# Mutational analysis of a minibinder against a Corynebacterium DUF1877 family protein

Target, a DUF1877 family protein from Corynebacterium: MKQKLCAEYLRISDEEAARLVEVAAPAATSDGGTAGLVNDGAEKIILQHFVDVPDEDALDIDTDWESLLRTLTGNPIDGQALGDPLAEAILGADRVCRKPLSAVIRADRVGDVHQTLASIDLDARITDNGSLIDEATATQRYRELLAFYEETKAARSAVLVAIS

Starting minibinder, 88 residues: GAEAERIRKLHETSRREVYQIVIDSRAAGLTKRQTLAKVDAMAEAKRDQLPSEAAFQEFAKEMRAVTSRIWGFLAGSNEQETNDDDDN

Computed backbone of the complex, before any changes:
Amino acid sequence: MKQKLCAEYLRISDEEAARLVEVAAPAATSDGGTAGLVNDGAEKIILQHFVDVPDEDALDIDTDWESLLRTLTGNPIDGQALGDPLAEAILGADRVCRKPLSAVIRADRVGDVHQTLASIDLDARITDNGSLIDEATATQRYRELLAFYEETKAARSAVLVAIS
Amino acid sequence: GAEAERIRKLHETSRREVYQIVIDSRAAGLTKRQTLAKVDAMAEAKRDQLPSEAAFQEFAKEMRAVTSRIWGFLAGSNEQETNDDDDN
């Protein structure tokens, strides 16, 4: 039986986010012929962050991320294209692991993501796009996410998103 | 001061203990619930190192949250390796 996935957001340094992007880039090899390279380096780094990041730098929005994504963007996850700052607020920007789905938002993009998230009228989005979770829960999750991005911008930090 | 640093180190060390508990529990075939019980026992054993009941409750809450984060990530990774190739 397949469980619904949970979204976790960790405030990490931009240097660590850059490291994740480097490790996750296909080290497809200098010879170009090697297939099946395992990307377990990114997984180890992500786990280290789960251990090292204190709770005050972490946000868990449980399984509510998918409903919130639809409410904010009007699209289901399978229709999302990276580059939309509202989608990035939920899913991250630069993918660093396919399973579990993990992505980073570099520090120089956090401000734009925060500003875009802050500019929406959530009640209007709920009216227009619906919500699969109750409005009070959606509002609470939106406020938590907004505060998380505001604090991350102030700290000049990056975000690691993991959906697992 | 020195008390704050001691408590910060206690949290840090305990999060690393949680990681090991999760790894060992999964290797032994324990459920998430059984694993959380072991984490709760570890936290309880450290109660006397926290300066108040409120500090203990914050500490215990963090250990449970870290457990859930690590567990979820490892469970997601294993699903890809075992029998769930169509994940989105």

The site centres on a helical stretch of the target that presents hydrophobic I46, L47, F50 and V51. Around it lie the target's acidic E8, E43, D52 and D55, and a loop carrying K99 and P100. The binder meets this surface mainly with helices 1 and 3.

All structures and binding outcomes here are computed, and none is measured. Each round mutates the baseline, meaning the best design so far, and is compared with it.

## Round 1: R69N

Binder R69, in helix 3, lies against target E8 and F50 and forms a salt bridge with target D55. Asparagine is predicted to be very harmful and is not kept. The variant cannot be placed reliably on the target, probably because a short, neutral side chain supplies neither arginine's reach nor its charge.

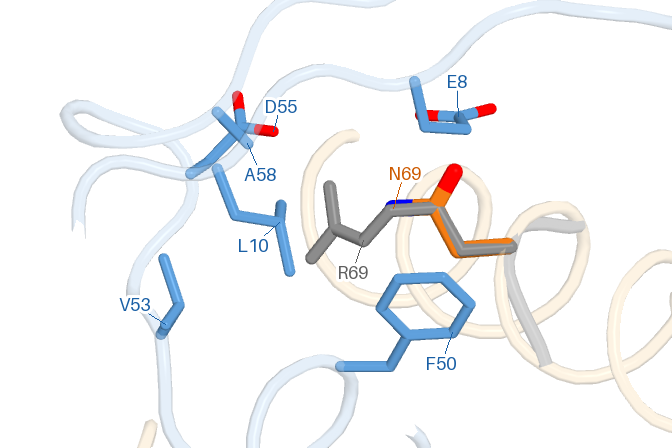
R69N overlaid on the baseline pose, with the old side chain in gray, the new one in orange and target residues, including E8, F50 and D55, in blue. Here and below, any dashes link polar atoms that lie close in one sampled model; the text counts only contacts that most of the models share.

## Round 2: G76V

Binder G76, late in helix 3, only grazes target P100. Valine is predicted to improve binding and enters the baseline. It rests against target K99, P100 and S164, apparently filling space that glycine leaves empty. Nearby, binder S77 gains a hydrogen bond to target E43, while binder R16 loses its salt bridge with target D52.

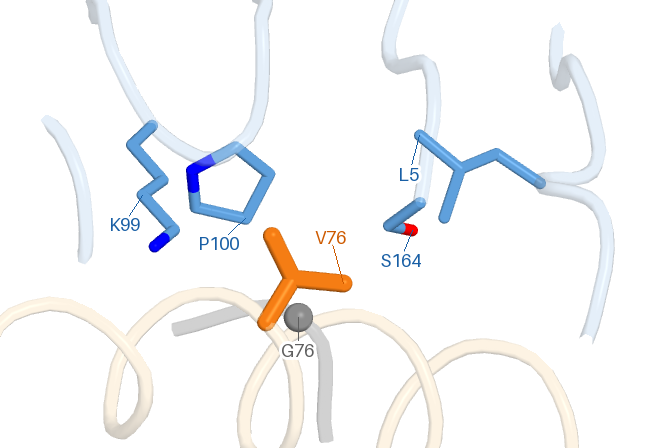
G76V beside target K99, P100 and S164.

## Round 3: R69L and D86S

Binder R69 now pairs with target E8 while still touching target F50, and binder D86, in the tail, has no lasting partner. The double mutant scores far below the baseline and is dropped. No dependable pose emerges. The mutations are not separated, but the result fits round 1, since leucine also removes the positive charge beside an acidic surface.

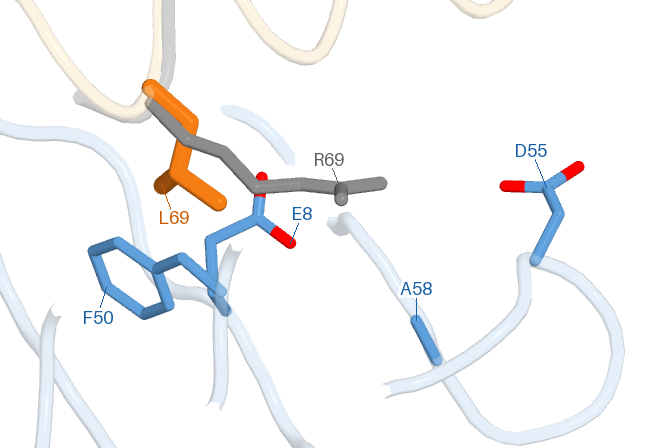
R69L overlaid on the baseline pose near target E8, F50 and D55.

## Round 4: R15M

In helix 1, binder R15 leans on target V51 and hydrogen bonds to its backbone. Predicted affinity is much lower with methionine, so R15 stays. The binding geometry becomes uncertain. Methionine is long and flexible but its side chain cannot donate a hydrogen bond, which suggests that nonpolar contact alone is insufficient here.

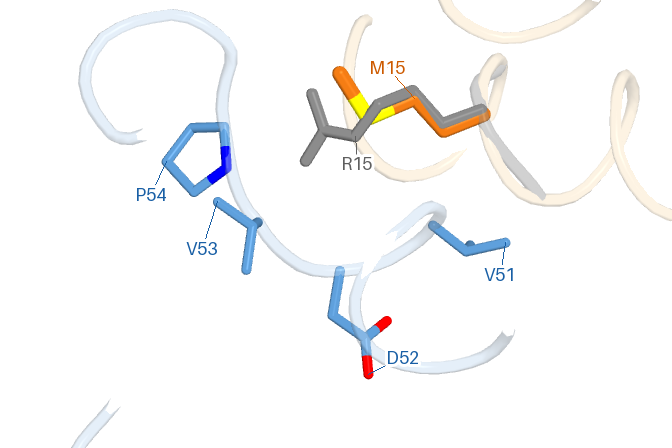
R15M overlaid on the baseline pose near target V51, D52 and P54.

## Round 5: R16K

The neighbouring binder residue, R16, also touches target V51. Lysine is predicted to be helpful and is carried forward. It keeps both the positive charge and the same partner, so its contacts do not explain the gain.

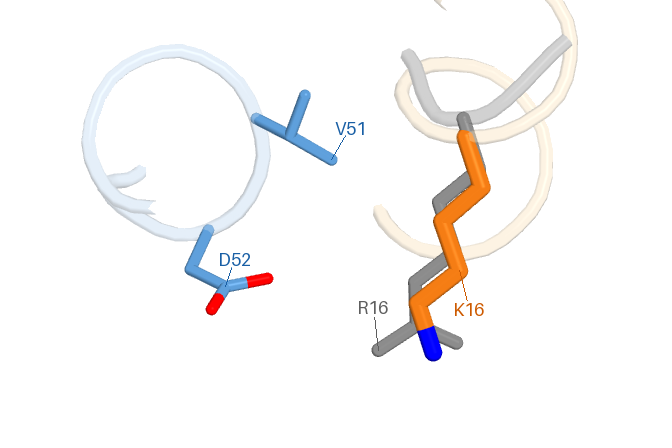
R16K beside target V51 and D52.

## Round 6: D87E

Binder D87 sits near the end of the tail, without a consistent target contact. Glutamate is predicted to be harmless but brings no gain, and the baseline stands. E87 just reaches target M1, while binder E79 loses contact with target K99. Exchanging acids at so peripheral a position probably matters little.

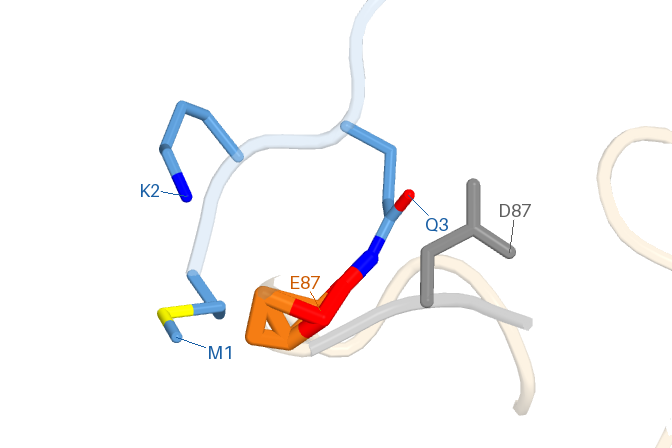
D87E near target M1, K2 and Q3, with the previous binder overlaid on the new pose.

## Round 7: R15H and S77Y

Binder R15 hydrogen bonds to the backbone of target V51 and D52, and binder S77 hydrogen bonds to target E43 and touches target P100. Together the mutations are predicted to impair binding severely, and neither is kept. The model finds no reliable arrangement. Histidine may fall short of the backbone, in keeping with round 4, or tyrosine may crowd its surroundings.

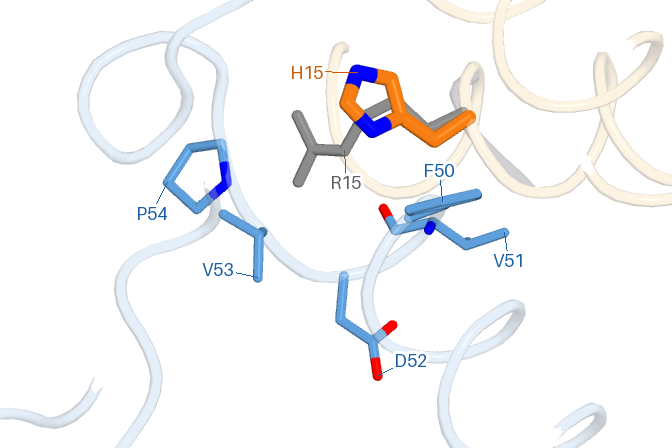
R15H overlaid on the baseline pose near target V51, D52 and P54.

## Round 8: Y19W

Binder Y19, in helix 1, rests on target V51. The tryptophan variant scores far below the baseline and is discarded. W19 reaches target L47 as well as V51, but binder I70 parts from target F50, and binder E79 from target K99. The larger ring may shift how helix 3 sits on the site.

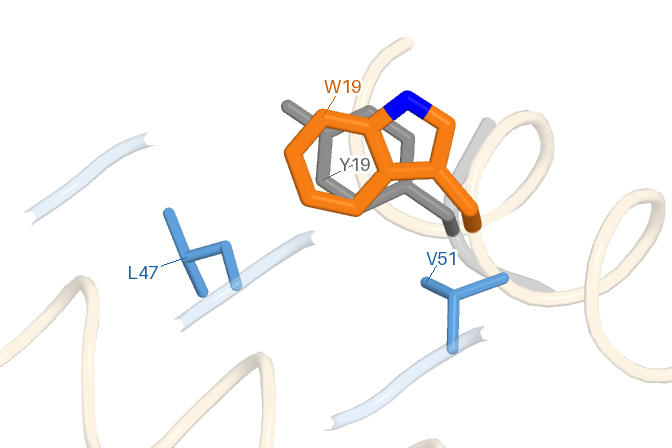
Y19W beside target L47 and V51.

## Round 9: V66L

Binder V66, in helix 3, makes only glancing contact with target F50. Leucine is predicted to be harmful, so valine remains. L66 meets that ring more fully, but binder R15 loses its hydrogen bond to the target D52 backbone, and binder Q80 replaces E79 against target K99. The added bulk plausibly nudges the binder out of position.

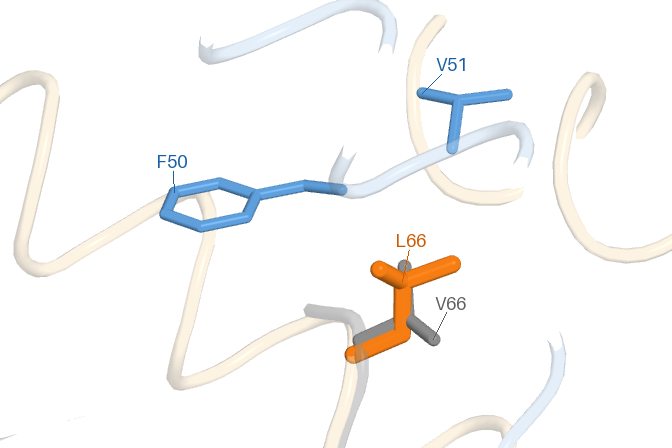
V66L beside target F50 and V51.

## Round 10: V76G

Binder V76 nestles against target K99, P100 and S164. With glycine restored, predicted affinity is much lower, and V76 is retained. G76 only skims target P100, and binder I70, S77 and E79 also lose contacts. As round 2 suggests, a side chain here appears to seat this end of helix 3.

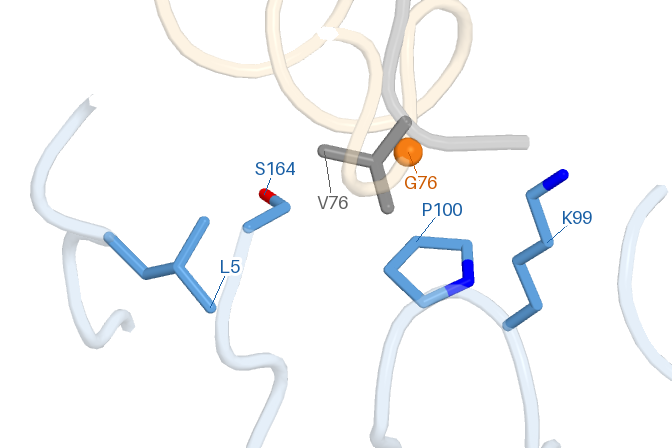
V76G beside target K99, P100 and S164.

## Round 11: F73R

Binder F73, in helix 3, sits among target E43, I46, L47, F50 and P100. Arginine is predicted to impair binding greatly and is rejected. No trustworthy pose results. The likely cost is exchanging an aromatic ring for a charged group in a largely hydrophobic pocket.

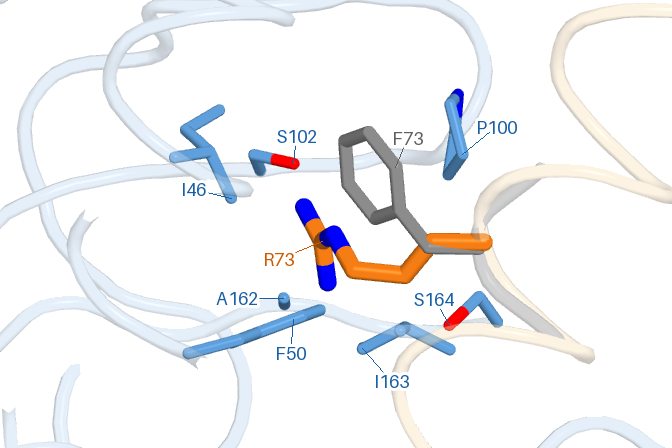
F73R overlaid on the baseline pose near target I46, F50 and P100.

## Round 12: E62R

Binder E62, in helix 3, lies against target D55 despite their like charges. The charge reversal scores far below the baseline and is not adopted. R62 does form a salt bridge with target D55, but binder I70, S77 and E79 lose contact with target F50, P100 and K99, respectively. The new pairing may come at the expense of the fit farther along the helix.

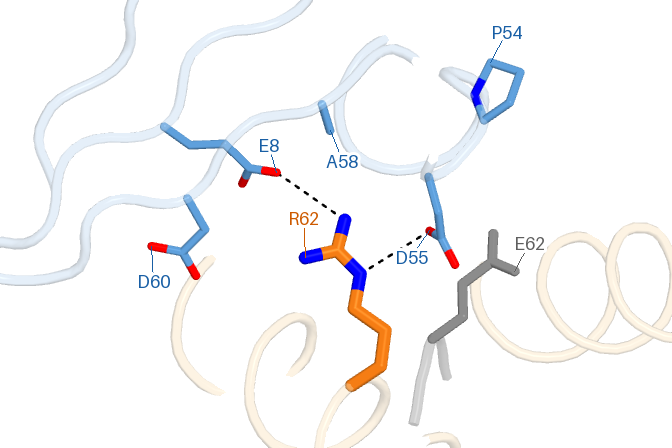
E62R near target E8, P54 and D55.

## Round 13: F73W

Binder F73 occupies the pocket lined by target E43, I46, L47, F50 and P100. Predicted affinity is lower with tryptophan, leaving the baseline unchanged. W73 keeps these partners and adds target C97, S102 and A162, but binder R69 loses its salt bridge with target E8. The pocket seems to accept a larger ring only by disturbing its neighbours.

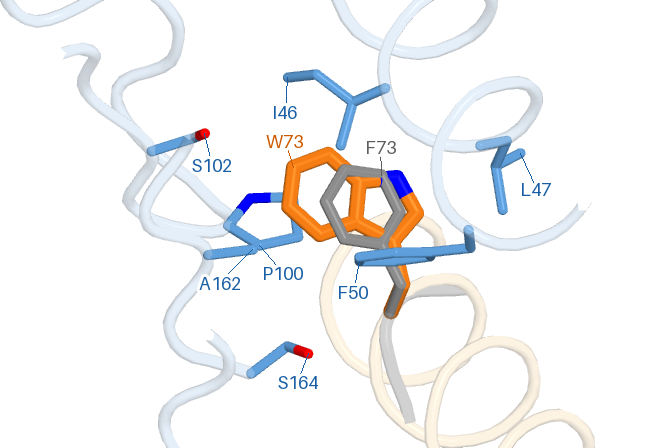
F73W among target I46, L47, F50, P100, S102 and A162.

## Round 14: V76T

Binder V76 contacts target K99, P100 and S164. Threonine scores about level with the baseline, which keeps valine. T76 touches the same residues, although binder E79 loses contact with target K99. The two side chains are similarly branched, so shape probably counts for more here than strict hydrophobicity.

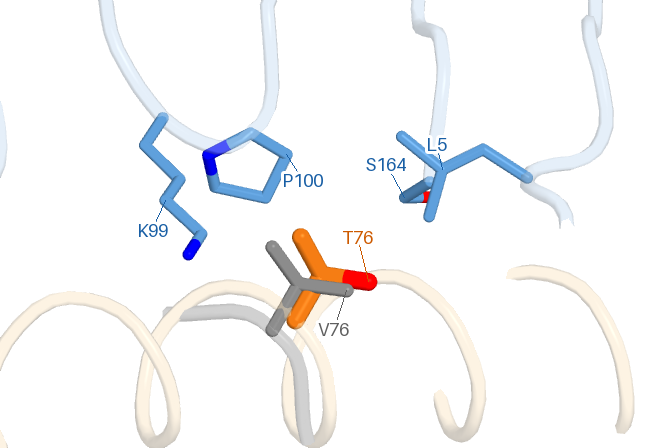
V76T beside target K99, P100 and S164.

## Round 15: E79G

Binder E79, in the loop after helix 3, forms a salt bridge with target K99. Glycine is predicted to improve binding and joins the baseline. G79 hardly reaches that lysine, so the contacts do not account for the benefit. An exposed salt bridge may be worth little, and glycine may let the loop turn more easily.

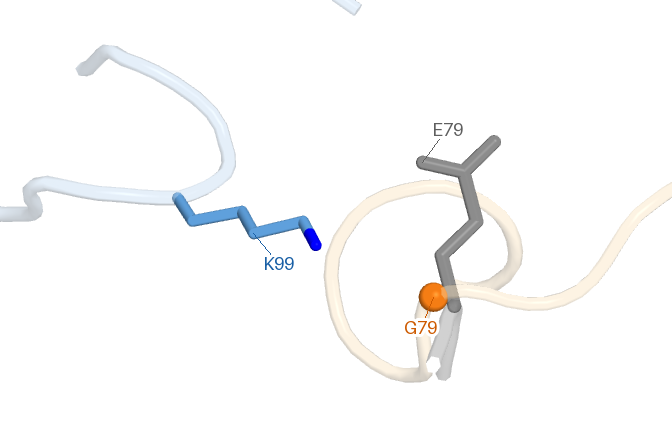
E79G beside target K99.

## Round 16: S77K and E81P

Binder S77 hydrogen bonds to target E43 and touches target P100, while binder E81, in the tail, has no regular partner. The pair is predicted to be helpful, and both mutations are carried forward. K77 forms a salt bridge with target E43, P81 brushes target Q3, and binder T82 gains a hydrogen bond to that glutamine. Binder L74 and V76 ease away from target L47 and K99, respectively. Charge pairing and a stiffer tail could each contribute, but their effects are not separated.

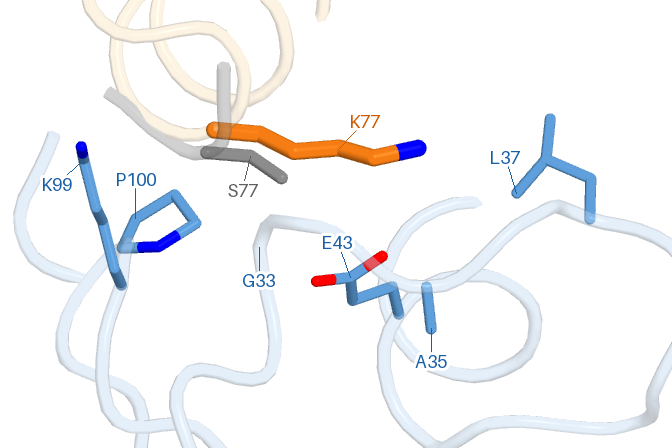
S77K near target L37, E43 and P100.

## Round 17: E62K and P81L

Binder E62 now hydrogen bonds to the backbone of target D55, and binder P81 lightly contacts target Q3. Predicted affinity is far lower for this variant, which is set aside. K62 forms a salt bridge with target D55 and L81 settles against target Q3, but hydrogen bonds from binder R15 to target D52 and from binder T82 to target Q3 disappear. The result echoes round 12, although losing the proline may also matter.

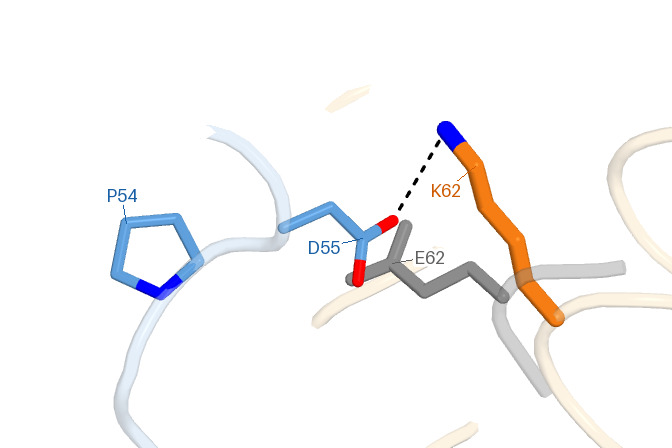
E62K beside target P54 and D55.

## Round 18: L74G and P81E

Binder L74, in helix 3, has only marginal contact with target L47, as binder P81 does with target Q3. The combination is predicted to be very harmful and is not kept. Its placement on the target is unresolved. Earlier baselines tolerate E81, which hints that glycine destabilizes the helix beside binder F73, but L74G is not tested alone.

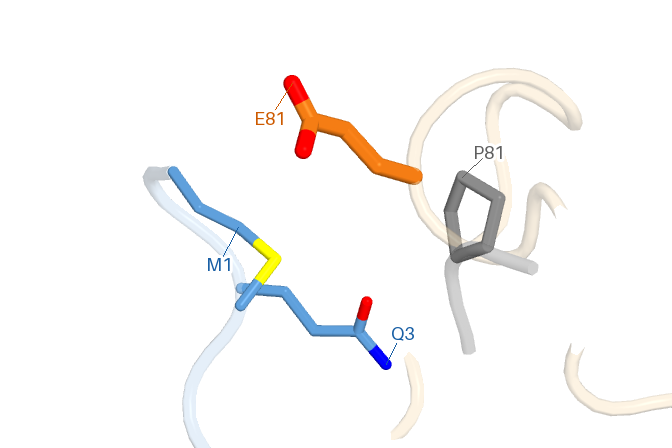
P81E near target M1 and Q3.

## The best design

The round 16 variant ranks highest and scores far above the starting design. It carries R16K, G76V, S77K, E79G and E81P, and its interface is modelled with confidence.

Final sequence: GAEAERIRKLHETSRKEVYQIVIDSRAAGLTKRQTLAKVDAMAEAKRDQLPSEAAFQEFAKEMRAVTSRIWGFLAVKNGQPTNDDDDN

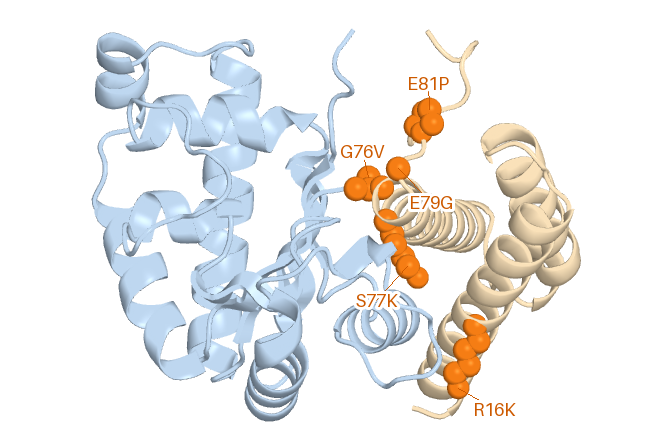
The final complex, with the target in pale blue, the binder in pale orange and side chains that differ from the start as orange spheres.

## What this target wants from a binder

The predictions favor a closely fitted hydrophobic centre with long, basic side chains around it. Binder F73 fills the pocket formed by target I46, L47, F50 and P100, while binder I70 and Y19 cover target F50 and V51. Arginine is preferred at binder position 15, for hydrogen bonds to the target backbone, and at 69, for pairing with target E8 or D55. Lysine is preferred to arginine at 16.

Binder position 76 suits a small branched residue, either valine or threonine, and 79 suits glycine. Binder K77, facing target E43, is favored in combination with P81.

The predictions argue against extra bulk at binder positions 19, 66 and 73, positive charge at 62 or 73, and glycine at 76 and possibly 74. At this site, a new local contact often costs established ones elsewhere, so the favored mutations are those that preserve the fit of both helices.